The target is adenine phosphoribosyltransferase.

Target sequence: MAEPELQLVARRIRSFPDFPIPGVLFRDISPLLKDPDSFRASIRLLANHLKSKHGGKIDYIAGLDSRGFLFGPSLAQELGLGCVLIRKRGKLPGPTVSASYALEYGKAELEIQKDALEPGQKVVIVDDLLATGGTMCAACQLLGQLRAEVVECVSLVELTSLKGREKLGPVPFFSLLQYE

Starting minibinder sequence: MTEKQRKLRAEMEKIARAMVRLERQYKRGEISEKEYKRRLLVIALQLVDAMDDYDLAADFKMEYFRRLLRKYRKYR

Predicted structure:
């Protein structure tokens, strides 16, 4: 049986048919973001999972561009941590490192500032959605370039038919809601 | 047209071509309906991600910020 808080979150995810194209069922998080009790519940559920599993041995939250930014700072605040940004190429100042990932129509790159993390720091990566895992996997590669340790990746939503969890290999992954 | 608008248009063309290629593969029987729907979902999610990048609140916020700078520079 699902927890009451999880049910509060789940009821705020709207299934939106034929978006962005016919035949796709889009999982719309806008109603969650709009409702303060449900959004707070989503943050608390993620934070409680991380506290339970890692015992407060997390140095930073890393938010993934773009919708991970909707969760990253709030999750960090709930845990008493700072938040670092993983952005699409060309959006961060100063020296950066990058990692690429495949798209169905090409390639994309993520980057992080070279001074965002120090070797050995323990980081949790957050996004709104895990789909194929390509973006999240590239984020793990980026943090590895800074010699930081990704202790877990988390998301609000997981699309299990796309098997993104498998793309992450040995990196632990947790999601609040799972859809096919 | 701005550089961001050009990039978005170019990316939309790439996405559209990928969708047409995928449709043709399916119509030729080269992939199953299940695989077609899976890849269509992936392309659709990548389209949403691209639209987030180019139709962003960040771009809206920067344009609003630029308007404020123009306003206040006139009063100085």
């Amino acid at each position: 049986m699902a927890e009451p808080e999880l049910q509060l979150v789940a009821r705020r995810i709207r299934s939106f048919p034929d978006f962005p194209i016919p035949g796709v069922l889009f999982r719309d998080i806008s109603p969650l973001l709009k409702d303060p009790d449900s959004f707070r519940a989503s943050i608390r559920l993620l934070a409680n999972h991380l506290k339970s599993k890692h015992g407060g041995k997390i140095d930073y939250i890393a938010g993934l561009d773009s919708r991970g930014f909707l969760f990253g700072p709030s999750l960090a605040q709930e845990l008493g941590l700072g938040c670092v940004l993983i952005r699409k190429r060309g959006k961060l100042p100063g020296p950066t490192v990058s990692a690429s990932y495949a798209l169905e129509y090409g390639k994309a790159e993520l980057e992080i500032q070279k001074d965002a993390l120090e070797p050995g720091q323990k980081v949790v990566i957050v996004d709104d959605l895990l789909a194929t895992g390509g973006t999240m996997c590239a984020a793990c590669q980026l943090l590895g370039q800074l010699r930081a340790e990704v202790v877990e990746c988390v998301s609000l939503v997981e699309l299990t038919s796309l098997k993104g969890r498998e793309k992450l290999g040995p990196v632990p992954f947790f999601s609040l809601l799972q859809y096919e | 047209m701005t550089e961001k608008q050009r990039k978005l248009r170019a990316e939309m063309e790439k996405i559209a071509r990928a969708m047409v290629r995928l449709e043709r593969q399916y119509k030729r029987g080269e992939i199953s309906e299940k695989e077609y729907k899976r890849r269509l979902l992936v392309i659709a999610l990548q389209l949403v991600d691209a639209m987030d990048d180019y139709d962003l609140a960040a771009d809206f916020k920067m344009e609003y910020f630029r308007r404020l700078l123009r306003k206040y520079r006139k009063y100085r």

All structures and binding changes described here are computed predictions rather than measurements.

The first variant changes the binder's second helix: R to F at position 39, L to I at 40 and D to E at 52. In the starting design, R39 and D52 form salt bridges with target E104 and R67 respectively, and L40 rests against target I21. Predicted affinity holds steady, so the starting design remains the template, the best design so far and the basis for further substitutions. F39 only grazes E104, I40 still meets I21, and E52 keeps its salt bridge while hydrogen bonding to target S66. The bridge to E104 may be dispensable, or gains at 52 may offset its loss.

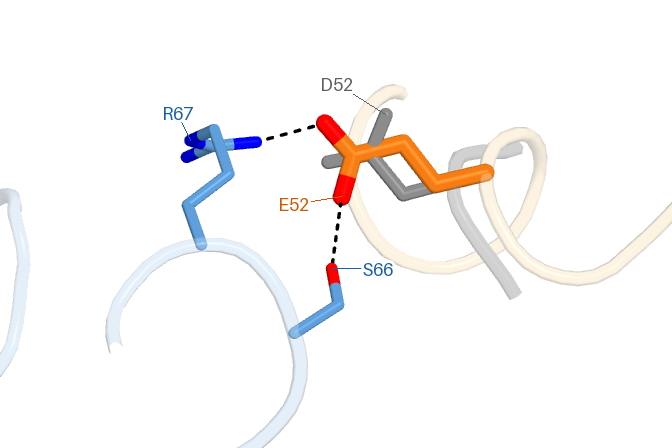
D to E at binder position 52 near target S66 and R67, with the old side chain gray, the new one orange and target residues blue. Dashes in these pictures mark polar contacts in a single prediction; a bond that most other predictions lack is treated as absent in the text.

Next come I to F at position 15, R to W at 38 and Q to M at 46. I15, in the first helix, touches target Y105, and R38 touches target L162. Q46 lies along the target's L103–Y105 loop and hydrogen bonds to the E104 backbone. Predicted affinity falls. W38 keeps its contact, but F15 hardly reaches Y105, and binder E11 and K14 lose that ring. M46 stays against the loop without the hydrogen bond, which its side chain cannot donate. A disturbed fit around the loop is the likely cost.

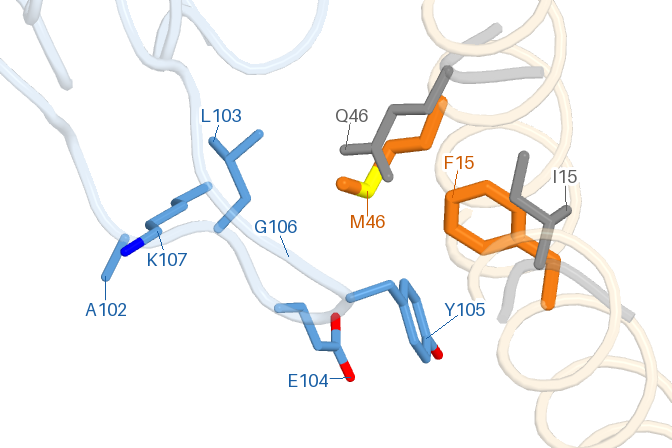
Q to M at position 46 and I to F at 15, with target residues A102 through K107.

The third variant combines V to A at position 42 with Q to R at 46. V42 nestles among target E104, T132 and L162, one helical turn from Q46 and its backbone hydrogen bond. The result is a fall in predicted affinity. A42 is too short to fill the space, R46 touches L103 and Y105 without making the bond, and binder E11 again loses Y105. Either substitution could be responsible.

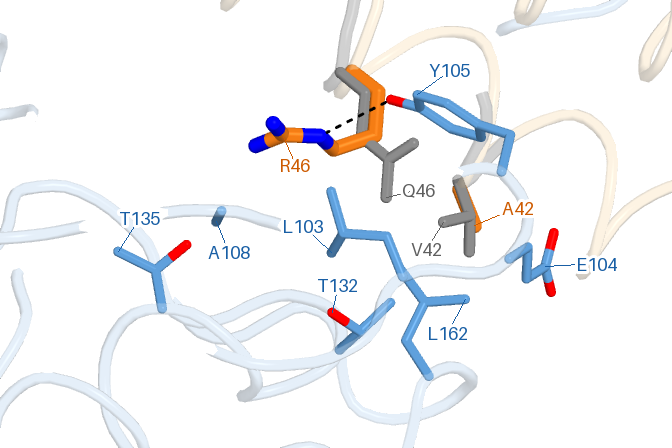
Q to R at position 46 and V to A at 42, with target L103, E104, Y105, T132 and L162.

L to Y at position 41 is then paired with Q to P at 46, replacing the residues that meet target L162 and the E104 loop. Predicted affinity falls sharply. The complex cannot be modelled reliably, so there are no new contacts to interpret. Proline lacks the backbone NH that a helix needs and may distort the second helix, though the tyrosine could also contribute.

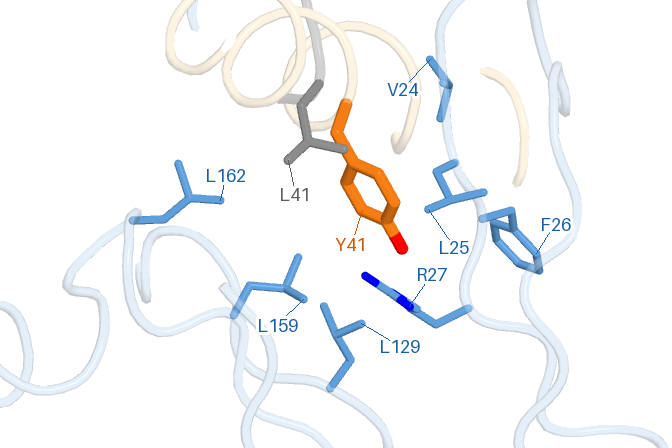
L to Y at position 41, with target V24 through R27, L129, L159 and L162.

Another variant makes L to N at position 41, A to L at 44 and V to L at 48. L41 contacts target L162, while A44 and V48 cover a hydrophobic patch formed by target P20, I21, V24 and F26. Here predicted affinity falls. N41 only skims the target. Both new leucines keep the old partners, but binder L47 loses P20, so the added bulk may shift the helix.

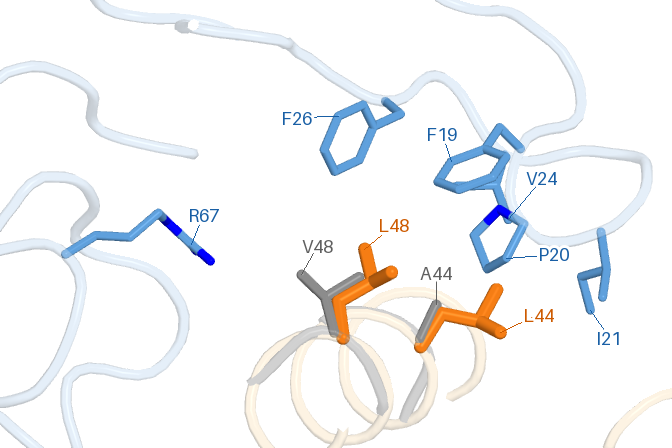
A to L at position 44 and V to L at 48, with target F19, P20, I21, V24 and F26.

The sixth variant has L to R at position 41, the L162 contact, and Q to E at 46, which bonds to the target's E104 backbone. Predicted affinity is essentially unchanged, and the template stays. R41 trades L162 for target L159 and hydrogen bonds to S161 and the E180 backbone, which may make up for the lost packing. E46 has nearly the shape of glutamine and, in the model, keeps both the loop contacts and the backbone bond.

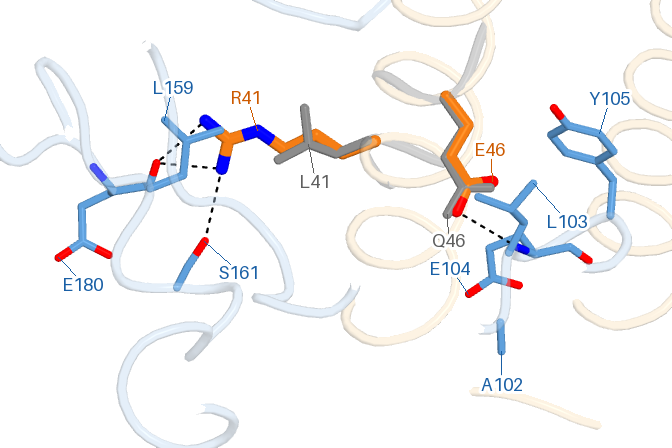
Q to E at position 46 and L to R at 41, with target L103, E104, Y105, L159, S161 and E180.

The following substitutions are K to L at position 14, A to V at 18 and L to K at 40. K14 and A18 both touch target Y105, and L40 touches target I21. Predicted affinity rises, and this variant becomes the template. L14 keeps Y105, and V18 reaches E104 as well. K40 lies across I21 and V24 and hydrogen bonds to the target's P22 backbone, while binder M62 gains a contact with P20. A greasier surface beside the tyrosine and a polar tip at the edge of the hydrophobic patch may both help, but their effects are not separated.

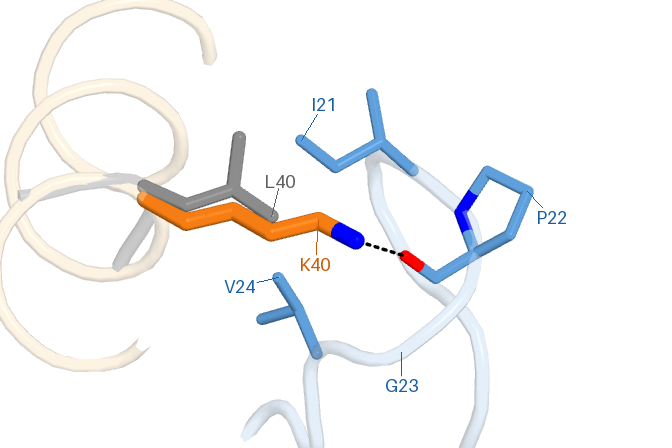
L to K at position 40, with target I21, P22, G23 and V24.

On this template, L to W at position 14 accompanies Q to M at 46. L14 sits against target Y105, and Q46 supplies the bond to the E104 backbone. Predicted affinity falls. W14 reaches Y105 and G106, but binder E11 and I15 lose Y105, and M46 touches only that residue. Binder R38 gains a salt bridge to E104, while binder E35 comes close to the same negative charge. As in the earlier methionine variant, the loop seems to settle less favorably without the hydrogen bond.

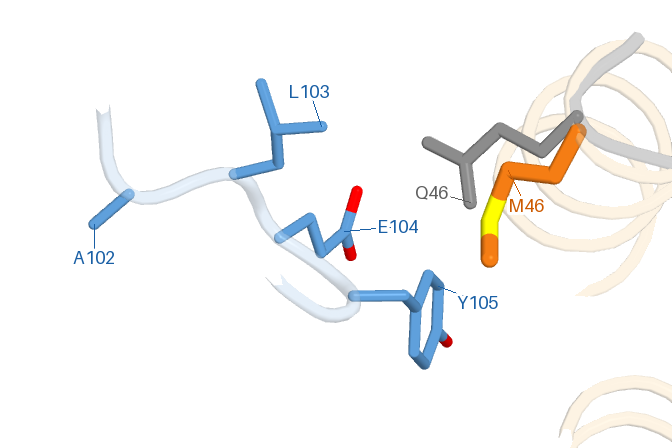
Q to M at position 46, with target A102, L103, E104 and Y105.

The ninth variant carries I to V at position 15, M to R at 19 and D to N at 52. I15 contacts target Y105, M19 contacts target I21, and D52 pairs with target R67 and hydrogen bonds to S66. A fall in predicted affinity follows. V15 keeps its contact, but R19 and N52 scarcely reach their partners, and binder K40 loses its bond to P22. Since glutamate was tolerated at 52, the missing negative charge is a plausible cause, as is placing arginine beside hydrophobic I21.

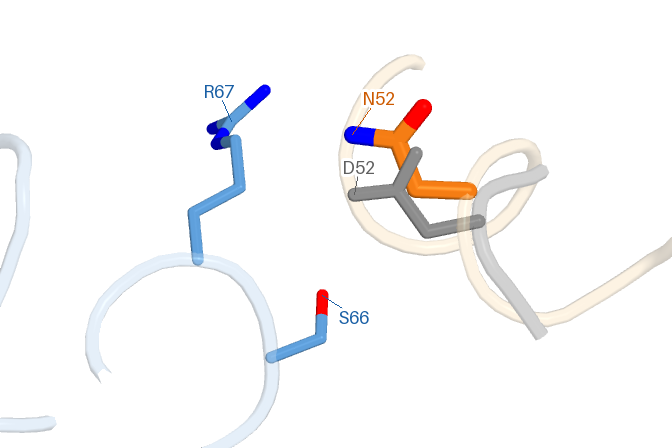
D to N at position 52, with target S66 and R67.

V to T at position 42 is next combined with A to G at 44. V42 meets target E104, T132 and L162, and A44 meets target P20, I21 and V24. Predicted affinity stays level, and neither substitution is kept. T42 retains E104 and T132, probably because it shares valine's branched shape. G44 gives up most of its contact, while binder V48 gains target F19. The methyl group at 44 appears to add little.

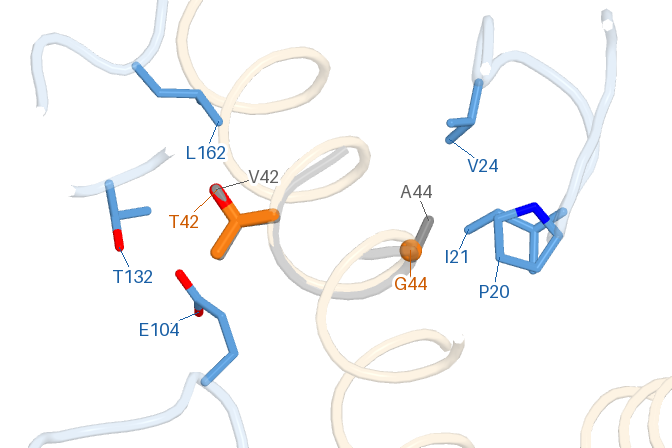
V to T at position 42 and A to G at 44, with target P20, I21, V24, E104, T132 and L162.

The same substitutions, V to T at position 42 and A to G at 44, return with A to S at 57. Unlike V42 and A44, this loop residue has no lasting contact with the target. Once more, predicted affinity matches the template's. T42 and G44 behave as before and S57 stays clear of the target, so the serine looks neutral.

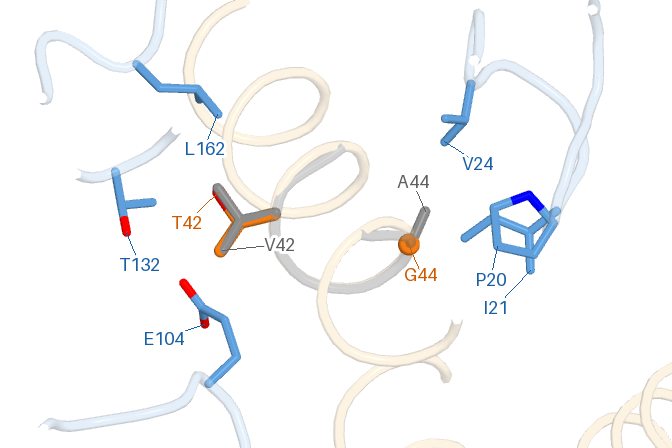
V to T at position 42 and A to G at 44, with target P20, I21, V24, E104, T132 and L162.

Two substitutions in the first helix follow, L to F at position 8 and E to R at 13. Neither original residue makes a steady contact with the target. Predicted affinity rises sharply, and the variant becomes the template. F8 and R13 also stay off the target, and the only contact change is that binder D52 loses its hydrogen bond to target S66. The contacts do not explain the gain. An effect on the binder's own fold or charge is possible, and neither substitution can be credited alone.

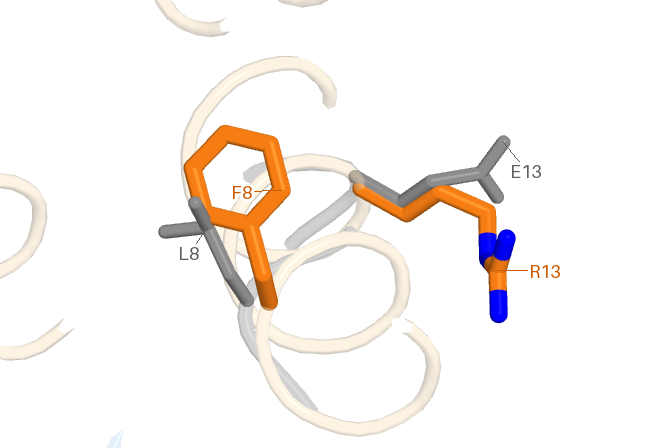
L to F at position 8 and E to R at 13, with no target residue close enough to be drawn.

The thirteenth variant introduces L to F at position 41, L to R at 47 and D to G at 49. L41 touches target L162, L47 touches target P20, and D49 holds target K88 through a salt bridge and a backbone hydrogen bond. This time predicted affinity falls. F41 spreads over V24, L159 and L162, but R47 and G49 nearly lose their partners, and binder K40 lets go of P22 and V24. These losses probably outweigh any added packing, and glycine may also loosen the helix.

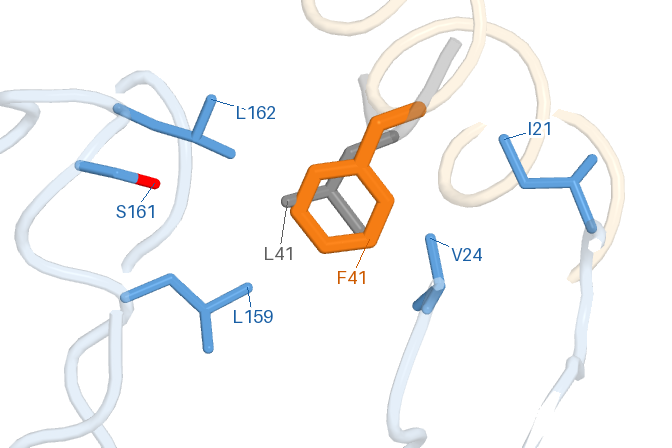
L to F at position 41, with target I21, V24, L159, S161 and L162.

Next are M to L at position 19, V to A at 20 and L to A at 68, the last in the third helix. Only M19 has a steady target partner, I21. Predicted affinity shows no real change, and the template stands. L19 preserves the contact and both alanines remain off the interface, which suggests that another hydrophobic residue of similar size can serve at 19.

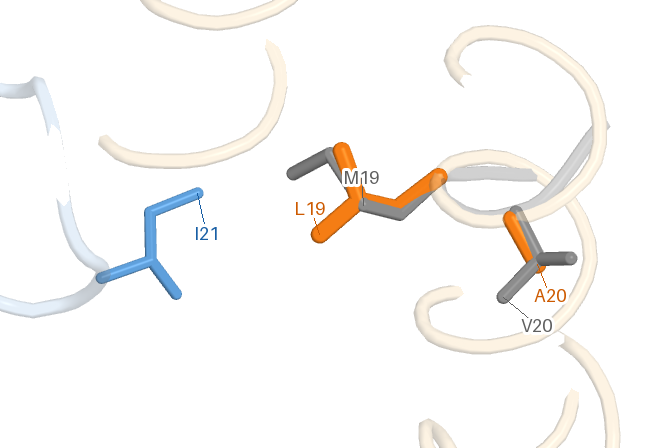
M to L at position 19 and V to A at 20, with target I21.

A further variant has L to Q at position 41, A to F at 44 and A to M at 50. L41 contacts target L162, A44 faces target P20, I21 and V24, and A50 just brushes target Y105. Predicted affinity falls. Q41 hydrogen bonds to the target's L25 backbone, F44 exchanges I21 for F26, and M50 adds no firm contact. Farther away, binder E11 and L14 lose Y105. Like the earlier leucine, a large residue at 44 may wedge the binder out of position.

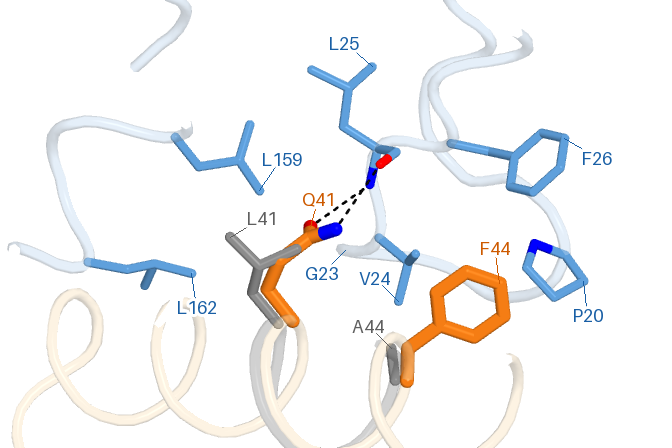
A to F at position 44 and L to Q at 41, with target P20, V24, L25, F26, L159 and L162.

L to R at position 41 is then tried with L to V at 45, where the leucines touch target L162 and L129 respectively. Predicted affinity holds, leaving the template in place. R41 again reaches L159, S161 and the E180 backbone, though it also approaches the positive charge of target R27. V45 keeps L129 and adds A131. The new contacts seem roughly to balance the costs.

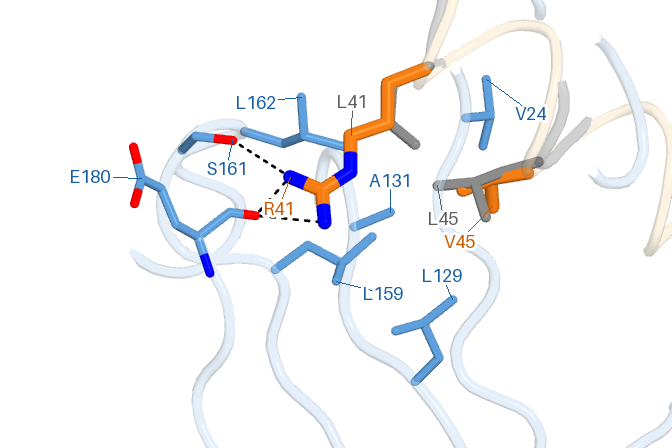
L to R at position 41 and L to V at 45, with target L129, A131, L159, S161, L162 and E180.

The seventeenth variant pairs A to G at position 44 with K to A at 74. A44 lies against target P20, I21 and V24, whereas K74, in the third helix, has no steady partner. There is little change in predicted affinity, and the template is retained. G44 makes only faint contact, A74 remains off the target, and binder M19, K40 and L45 each lose some packing. Position 44 again seems to tolerate shrinking better than growth.

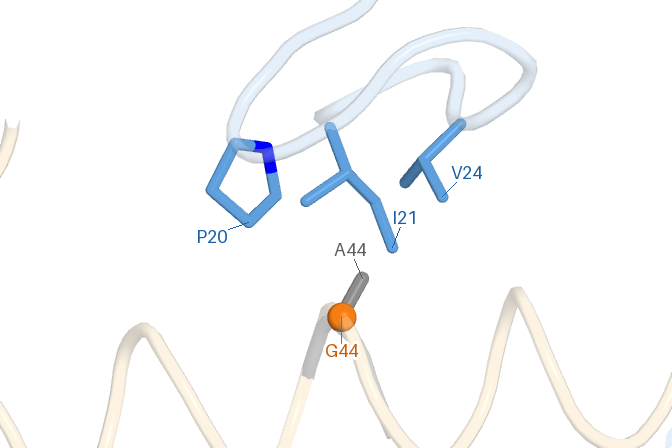
A to G at position 44, with target P20, I21 and V24.

Then come V to N at position 18, K to Y at 40 and I to P at 43. V18 touches target E104 and Y105, K40 spans target I21 and V24 and bonds to the P22 backbone, and I43 touches E104. Predicted affinity falls steeply. N18 keeps only Y105, and Y40 makes just glancing contact. Target Y105 now meets binder V42, P43 and Q46 and leaves E11 and I15. A proline in the main binding helix is a likely cause, compounded by the lost hydrogen bond at 40.

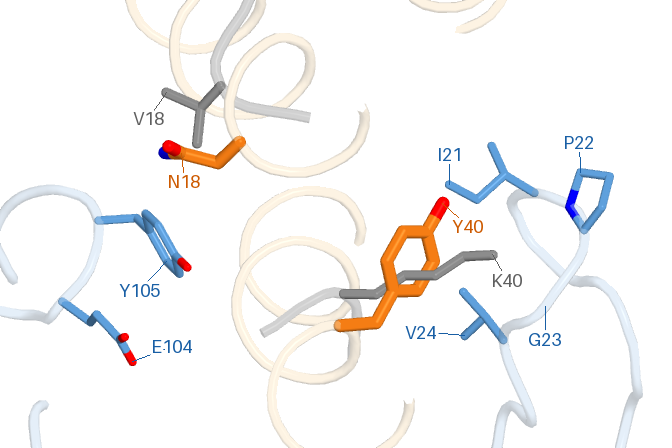
K to Y at position 40 and V to N at 18, with target I21 through V24, E104 and Y105.

The best design overall is the twelfth variant, with a confidently modelled interface and a predicted affinity far above the start. It carries L to F at position 8, E to R at 13, K to L at 14, A to V at 18 and L to K at 40.

Final sequence: MTEKQRKFRAEMRLIARVMVRLERQYKRGEISEKEYKRRKLVIALQLVDAMDDYDLAADFKMEYFRRLLRKYRKYR

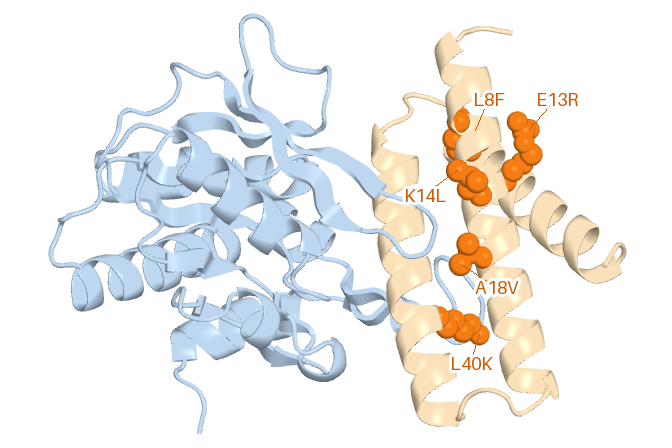
The final complex, with the target pale blue, the binder pale orange and the side chains that differ from the start as orange spheres.

The predictions favor an unbroken second helix that spans the target's P20–F26 patch and its L103–Y105 loop. At the loop, they favor Q or E at binder position 46 to bond to the E104 backbone, and a branched V or T at 42. From the first helix, E11 hydrogen bonds to target Y105, and L14, I15 and V18 give its ring an aliphatic surface. At the patch, the preferred arrangement is a small A or G at 44, hydrophobic residues at 19, 47 and 48, and K40 reaching the P22 backbone. Position 41 accepts L or R, and 45 accepts L or V. Acidic binder residues at 49, 52 and 53 complement target K88, R67 and K91. F8 and R13 are worth keeping together, although their predicted benefit is unexplained.

The predictions argue against proline in the second helix, bulk at 44, large aromatics at 14, 15 or 40, M or R at 46, and removing the negative charge at 49 or 52. Each of these appeared alongside other substitutions, so they are patterns to test individually.